# Fitting a helical minibinder to a GAF domain protein

A tryptophan sits on a helix near the end of the target chain, a GAF domain-containing protein from Ramlibacter. Threonine, tyrosine, leucine and alanine extend it into a largely nonpolar patch, flanked by arginines from another helix and a loop. All structures and binding outcomes described here come from computation, not from measurement.

Target sequence: MEYGVTSVGRTSTFRDVLVRDGLYAALGFLNNRVDFRFTGVYRFDGAILRNVCLFDREAPGESGGQDAPVSQTYCGITGSGGDVLNVENGQVDPRFPWMQGSAVIAYCGVPVFEPRGDVIGTVCHFDLRPCRIPKAELPTIRTAAGLVWTYCLAADATIC

Starting binder sequence: QSPLVDALELMYEILENKDPKKAKRLKKKFEKLIKEIREEIANGTLDYDKAKEKILKLRDEAN

The two are predicted to dock like this:
């Protein structure tokens, strides 16, 4: 069996970028693999969704995103559902009619679990226009979400 | 594998990348805590809050 150490020219993984360059760079890595404008990490703080980190491909290097009421977000739906949420066009999605006025039109997010099982946040791609995640990138964002709590404990106390 | 052990392994990798000499000095502390947590999981005695506290103290040493 070959592992990555023996492969010449192995590209970085999300974890490699996270260890080397931190969360913002790792979100940029995720974003570069999809067509969504934004990739972010959010945490639940009671009724408020807090931005932990945001990558915006149209404004790289700029400060993070904004907080929002959980009830007005797809992240809130992701947290309640406890599994991936994929919305290609929220203006026509019959599942969430109350979201049809949102500026966020496309969303693919996964819950971040703390070890005892509670959903404490999300990792997500989103856009202000319809957008579809490539099927191959669903495992990628799931893996990233699985590392967010461990990264917070290891290096960044703001989400823990 | 336990998310607590995953966090310690990630912490050590970040430290080794940033400050290899400090990583080497603290290596046995990391190994000891990982072993302790694995044993407590295996025998059903893990106290999550105490384990997390120990991890955070080691993070402070690594900074």
């Amino acid at each position: 069996m070959e592992y990555g150490v023996t492969s010449v020219g192995r590209t970085s993984t999300f974890r490699d970028v996270l260890v080397r360059d931190g969360l913002y760079a790792a979100l940029g890595f995720l974003n570069n693999r999809v067509d969504f404008r934004f990739t972010g990490v959010y945490r639940f703080d009671g009724a408020i969704l807090r931005n932990v980190c945001l990558f915006d491909r149209e404004a790289p290097g700029e400060s993070g995103g904004q907080d929002a009421p959980v009830s007005q977000t797809y992240c809130g739906i992701t947290g309640s559902g406890g599994d991936v949420l994929n919305v290609e066009n929220g203006q026509v999605d019959p599942r969430f009619p109350w979201m049809q006025g949102s500026a966020v039109i496309a969303y693919c997010g996964v819950p971040v679990f703390e070890p005892r099982g509670d959903v404490i946040g999300t990792v997500c791609h989103f856009d202000l226009r319809p957008c579809r995640i490539p099927k191959a990138e669903l495992p990628t964002i799931r893996t990233a979400a699985g590392l967010v709590w461990t990264y917070c404990l290891a290096a960044d106390a703001t989400i823990c | 594998q336990s998310p607590l052990v995953d966090a310690l392994e990630l912490m050590y990798e970040i430290l080794e990348n940033k400050d290899p000499k400090k990583a080497k000095r603290l290596k046995k502390k990391f190994e000891k805590l990982i072993k302790e947590i694995r044993e407590e999981i295996a025998n059903g005695t893990l106290d999550y809050d105490k384990a997390k506290e120990k991890i955070l103290k080691l993070r402070d040493e690594a900074n």

The 63-residue binder meets this patch with two helices. On helix 1, P3, A7, L10, M11 and I14 cover a surface running from target P115 and W149 to Y151 and V19, while E13 forms a salt bridge with target R15. Helix 3 gathers K52, I55, L56 and R59 around target L153 and sets Y48 against the target loop at P115 and R116. Each trial edits the reference, the best binder so far.

## The edges of the patch

The first trial, L4->F/N17->Q, is expected to help. At one end of helix 1, L4 only grazes target W149 and L153, whereas F4 rests against the tryptophan. At the other, the longer Q17 makes hydrogen bonds to the backbone of target V19 and R20, residues that N17 hardly reaches. Either gain could outweigh binder E13's lost contact with target V19, and both edits enter the reference.

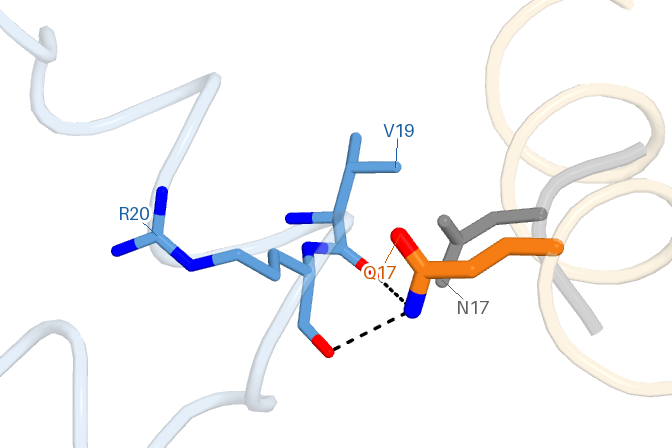
N17->Q beside target V19 and R20, with the old side chain gray, the new one orange and target residues blue. These views use one predicted model apiece and draw its polar contacts as dashes; a bond that most other predictions lack is treated as absent in the text.

On helix 3, K52->E/L56->F ranks worse. Position 52 leaves target L153 for W149, F56 stays on L153, and binder Y48 loses a hydrogen bond to target E114. The charge reversal and the added bulk cannot be judged separately here, and neither is kept.

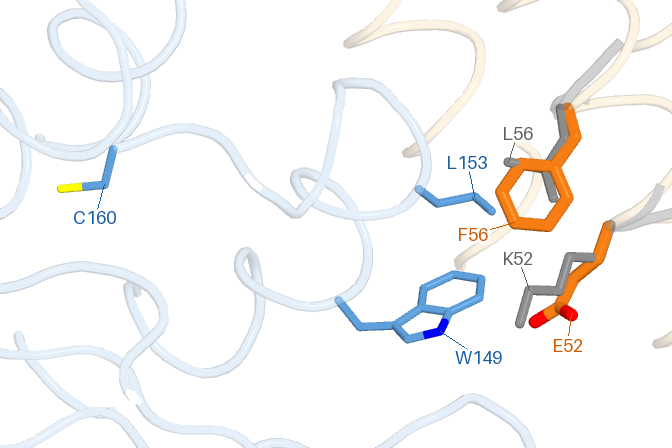
K52->E/L56->F with target W149, L153 and C160.

L10->E/Q17->W/R59->S is predicted to be very damaging. The variant has no reliable placement on the target. In the reference, L10 lies against target Y151 and A154, while Q17 and R59 both bond to target backbone, so the edits plausibly remove several supports at once.

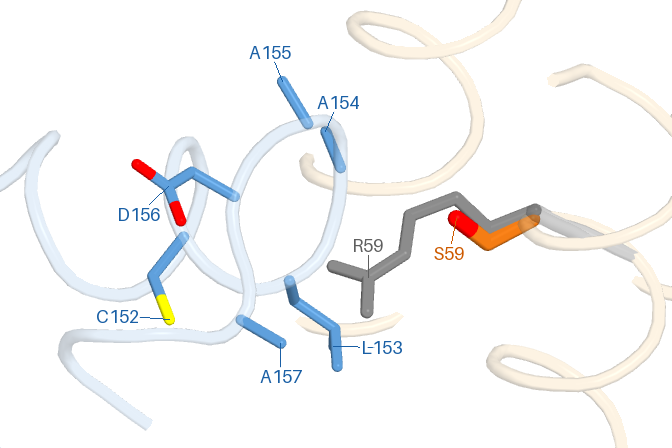
R59->S, overlaid on the reference pose, near target C152, L153 and A154.

## Along helix 1

F4->R alone ranks far worse. The ring's contact with target W149 gives way to an arginine that merely brushes target P115, and binder P3 comes off W149 too. Arginine can stack on tryptophan, but this spot appears to prefer a nonpolar partner.

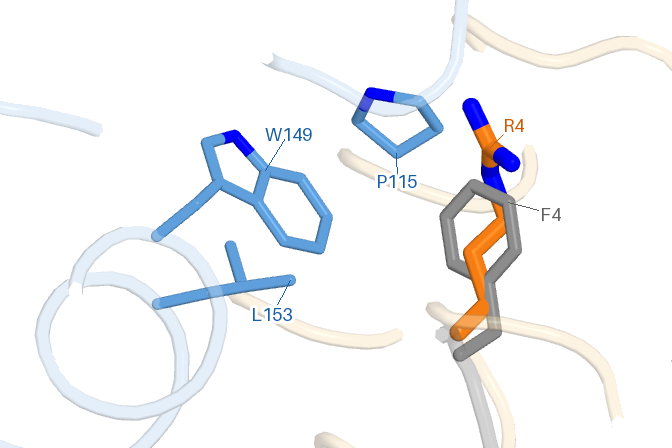
F4->R with target P115, W149 and L153.

E13->W is expected to hurt badly. The tryptophan reaches target V19 but gives up the salt bridge to target R15, and binder L10 and I14 both lose target Y151. The charge pair may help hold this stretch of helix in position.

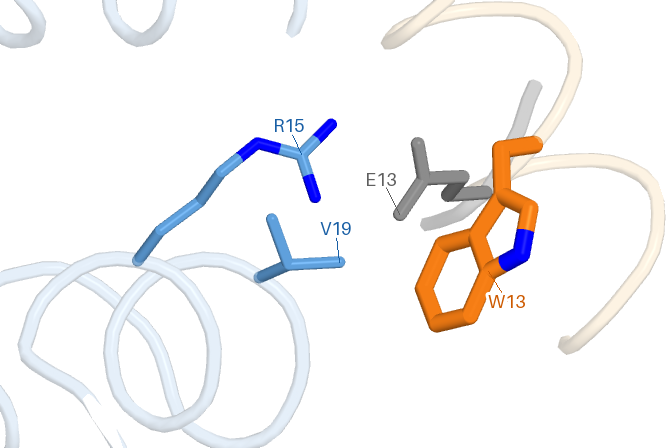
E13->W beside target R15 and V19.

The pair A7->M/L10->V ranks worse. A7 sits on target T150 and L153, while the longer M7 spreads over L147 through T150. The shorter V10 exchanges target Y151 and A154 for R15. The binder shifts, making some new contacts but pulling P3, M11 and I14 off target W149, A154 and Y151, respectively. Redistributing bulk this way seems to upset the fit.

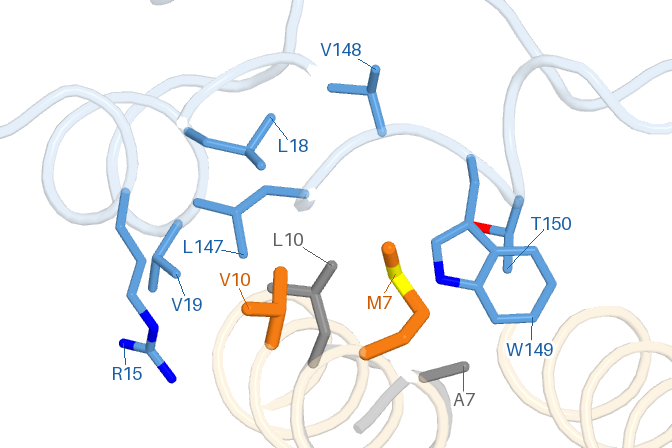
A7->M/L10->V with target R15, V19 and L147 through T150.

A7->V is predicted to be advantageous. Valine keeps alanine's contacts with target T150 and L153 and adds W149 and A154, although binder I55 slips off L153. Two extra methyl groups apparently fill spare room against the target helix. V7 joins F4 and Q17 in the reference.

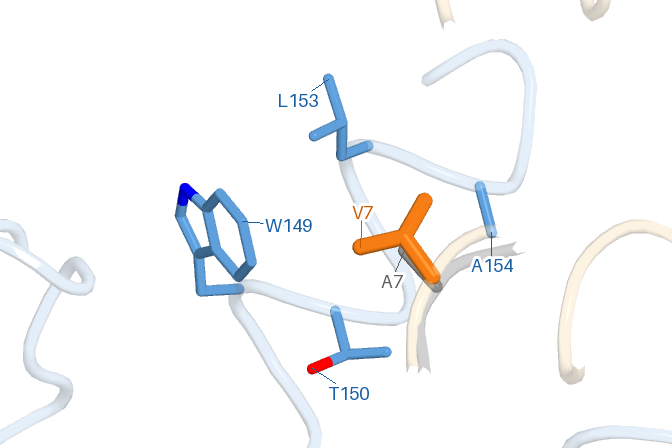
A7->V among target W149, T150, L153 and A154.

## The end of the target helix

N43->G/R59->A is expected to hurt. Position 43, on helix 2, has no lasting contact with the target in either form. R59, on helix 3, donates hydrogen bonds to the backbone of target C152 and L153 and lies against D156. A59 touches target I159 instead, and the binder moves, bringing its M11 and K18 onto the target's tail. The lost bonds are a likely cause, though glycine could also loosen helix 2.

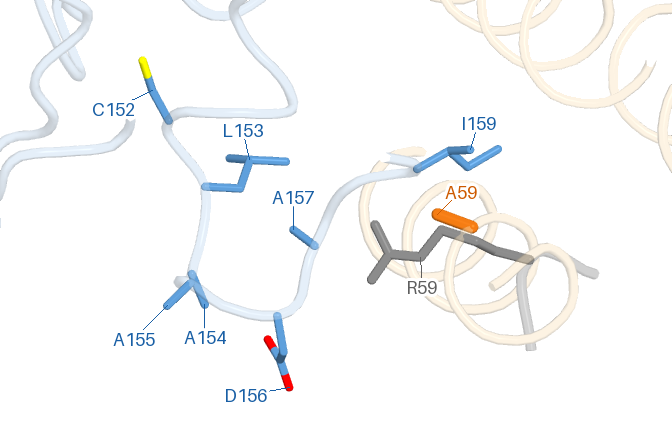
R59->A with target C152, L153, D156 and I159.

With R59->Y alone, the binder ranks far worse. Tyrosine finds target Y151 but replaces neither backbone bond. The last turn of a helix exposes carbonyl oxygens, which probably explains why a long, positively charged donor suits this site.

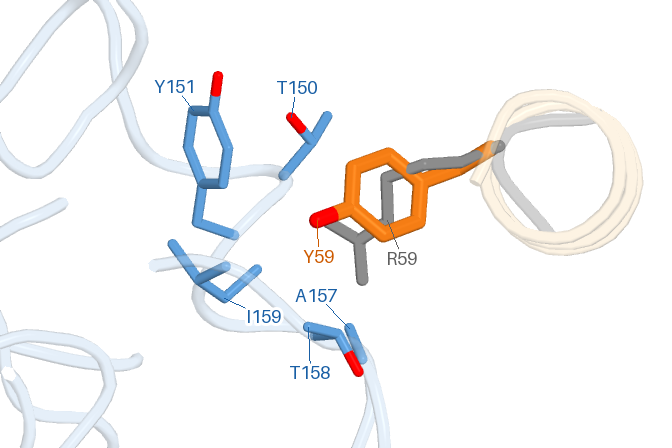
R59->Y near target T150, Y151 and I159, with the earlier binder overlaid on the new pose.

## The central patch and the neighbouring loop

L10->Q is predicted to be severely damaging. Leucine nestles against target T150, Y151 and A154, and with glutamine no dependable binding arrangement emerges. The two side chains are similar in size, so the likely problem is burying a polar amide on a nonpolar surface.

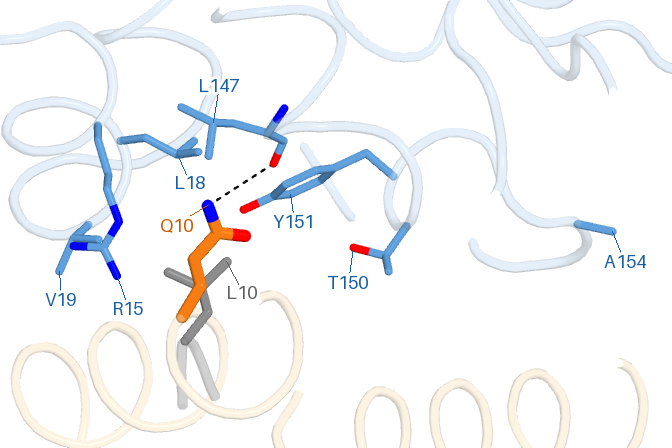
L10->Q with target R15, T150, Y151 and A154.

V7->I/E13->Q/L56->F ranks far worse. I7 retains target W149 and T150 but loses L153 and A154. Q13 touches target V19 and reduces the salt bridge with R15 to a hydrogen bond, while F56 remains on target L153. Crowding and the missing charge could both contribute.

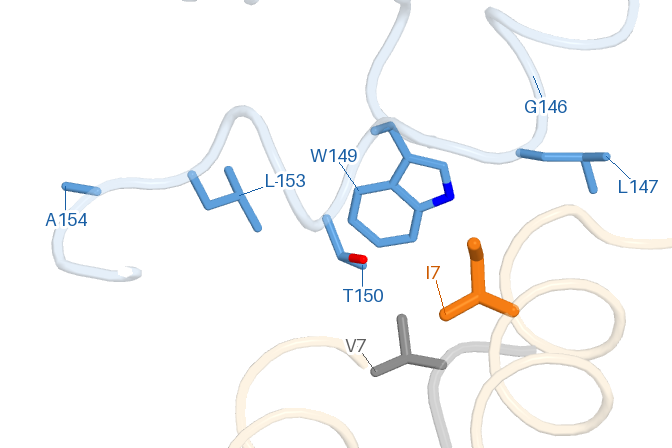
V7->I among target W149, T150, L153 and A154.

P3->W/Y48->D/R59->D is expected to hurt greatly. No trustworthy pose remains, so only the old contacts offer clues. P3 fits against target P115 and W149, and Y48 lies along P115 and R116 while bonding to target E114. The new aspartates would put negative charge near target E114 and D156, where repulsion is plausible.

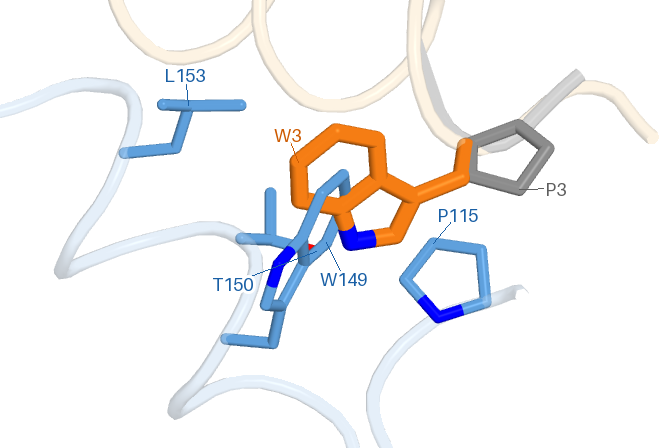
P3->W, overlaid on the reference pose, beside target P115 and W149.

Tried by itself, L56->F ranks far worse. The ring keeps leucine's contact with target L153 and even adds T150, so the contacts do not explain the drop. Touching more of the target does not guarantee a better prediction.

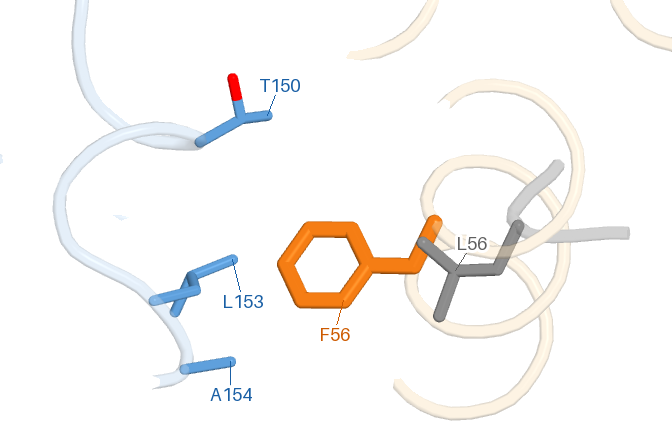
L56->F with target T150, L153 and A154.

Y48->R is predicted to be highly damaging. The hydrogen bond to target E114 disappears, and arginine only skims P115 and R116. Tyrosine offers this loop both a flat ring and a hydroxyl, whereas a positive charge may be unwelcome beside target R116.

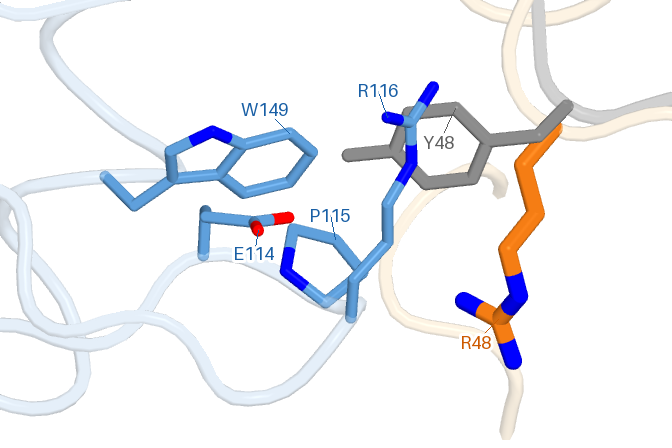
Y48->R beside target E114, P115 and R116.

L10->M/Q17->H/L56->K ranks better. Flexible, nonpolar M10 keeps target T150, Y151 and A154 and also reaches R15. H17 gives up the backbone bond to target R20 and only grazes V19. K56 lies on target L153 as leucine does, presumably through its hydrocarbon stem, and binder I55 regains L153. No single edit can take the credit from this trial, and all three pass into the reference.

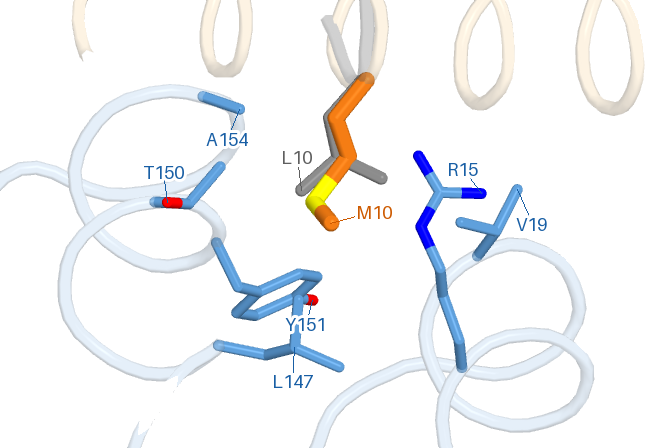
L10->M with target R15, T150, Y151 and A154.

## Across both binding helices

V7->L/Y48->R/K56->R is expected to hurt substantially. L7 loses target W149, as do binder P3 and F4. Neither arginine holds a stable contact, so position 48 lets go of the target loop and position 56 of target L153. Y48->R is damaging alone in the earlier prediction, which leaves the share of the other edits uncertain.

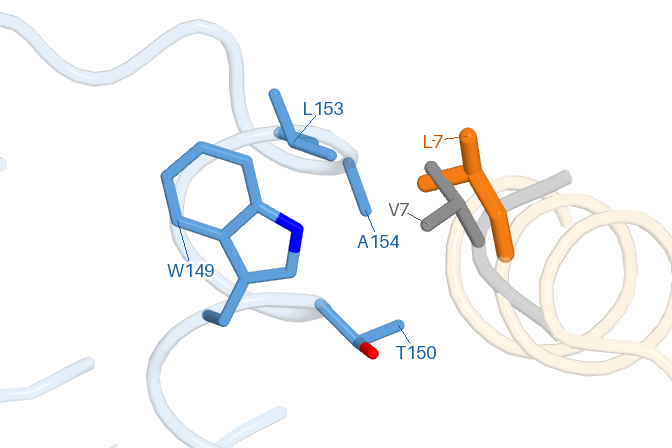
V7->L among target W149, T150, L153 and A154.

The helix 1 pair P3->M/M11->F ranks far worse. M3 keeps target P115 and W149 and adds E114, while binder Y48 loses its bond to that same glutamate. F11 moves from target A154 to T150, and binder I55 and R59 lose target L153 and A154, respectively. Extra bulk on one helix may disturb the seating of the other.

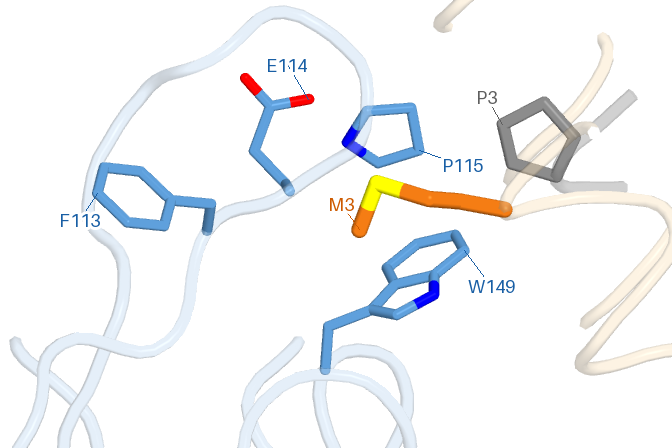
P3->M with target E114, P115 and W149.

E13->F/I14->V/I55->K is predicted to be strongly damaging. The variant cannot be placed with confidence. The edits remove the charge partner of target R15, shorten the side chain covering target V19 and Y151, and introduce a charge where I55 meets target L153. Any of these might be responsible.

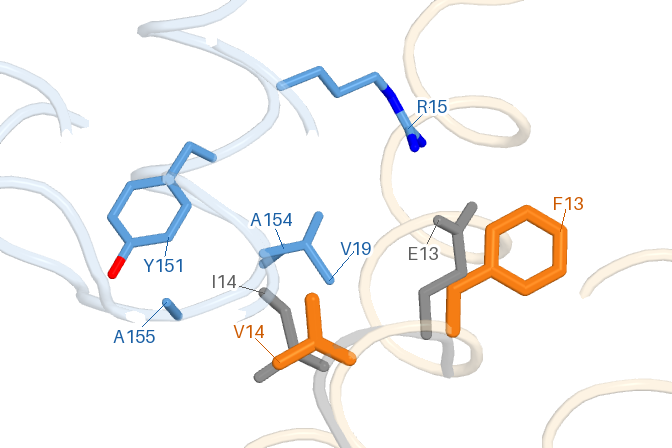
E13->F/I14->V, overlaid on the reference pose, near target R15, V19 and Y151.

The reversal M10->L is predicted to be tolerated, ranking about the same. Leucine drops the contact with target R15 but holds T150, Y151 and A154. That suggests the earlier three-edit gain owes more to H17, K56 or both than to methionine. The reference keeps M10.

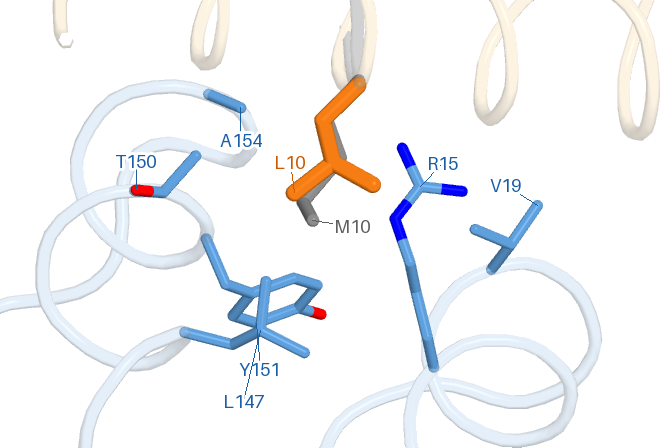
M10->L with target R15, T150, Y151 and A154.

## The whole interface

The best design carries L4->F/A7->V/L10->M/N17->H/L56->K. It ranks far better than the start, and its interface is predicted with confidence.

Final binder sequence: QSPFVDVLEMMYEILEHKDPKKAKRLKKKFEKLIKEIREEIANGTLDYDKAKEKIKKLRDEAN

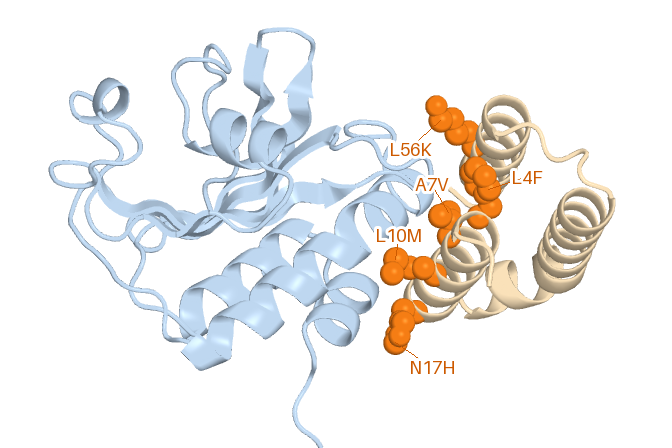
The final complex, with the target pale blue, the binder pale orange and side chains that differ from the start as orange spheres.

The predictions favor a closely fitted nonpolar face on binder helix 1: phenylalanine at 4 against target W149, compact valine at 7, and leucine or methionine at 10 over target T150, Y151 and A154. Binder P3, M11 and I14 complete that face, while I55 and K56 cover target L153 from helix 3.

Around this core, they favor three polar anchors on the binder: glutamate at 13 for target R15, tyrosine at 48 for the target's E114 to R116 loop, and arginine at 59 for the backbone at the end of the target helix. Position 17 appears not to need its hydrogen bond.

The clearest things to avoid are a polar residue at 10, arginine at 4 or 48, phenylalanine at 56, and aromatic replacements for E13 or R59. Side chains larger than valine at 7, or added bulk at 3 and 11, also appear in poorer designs, though only alongside other edits.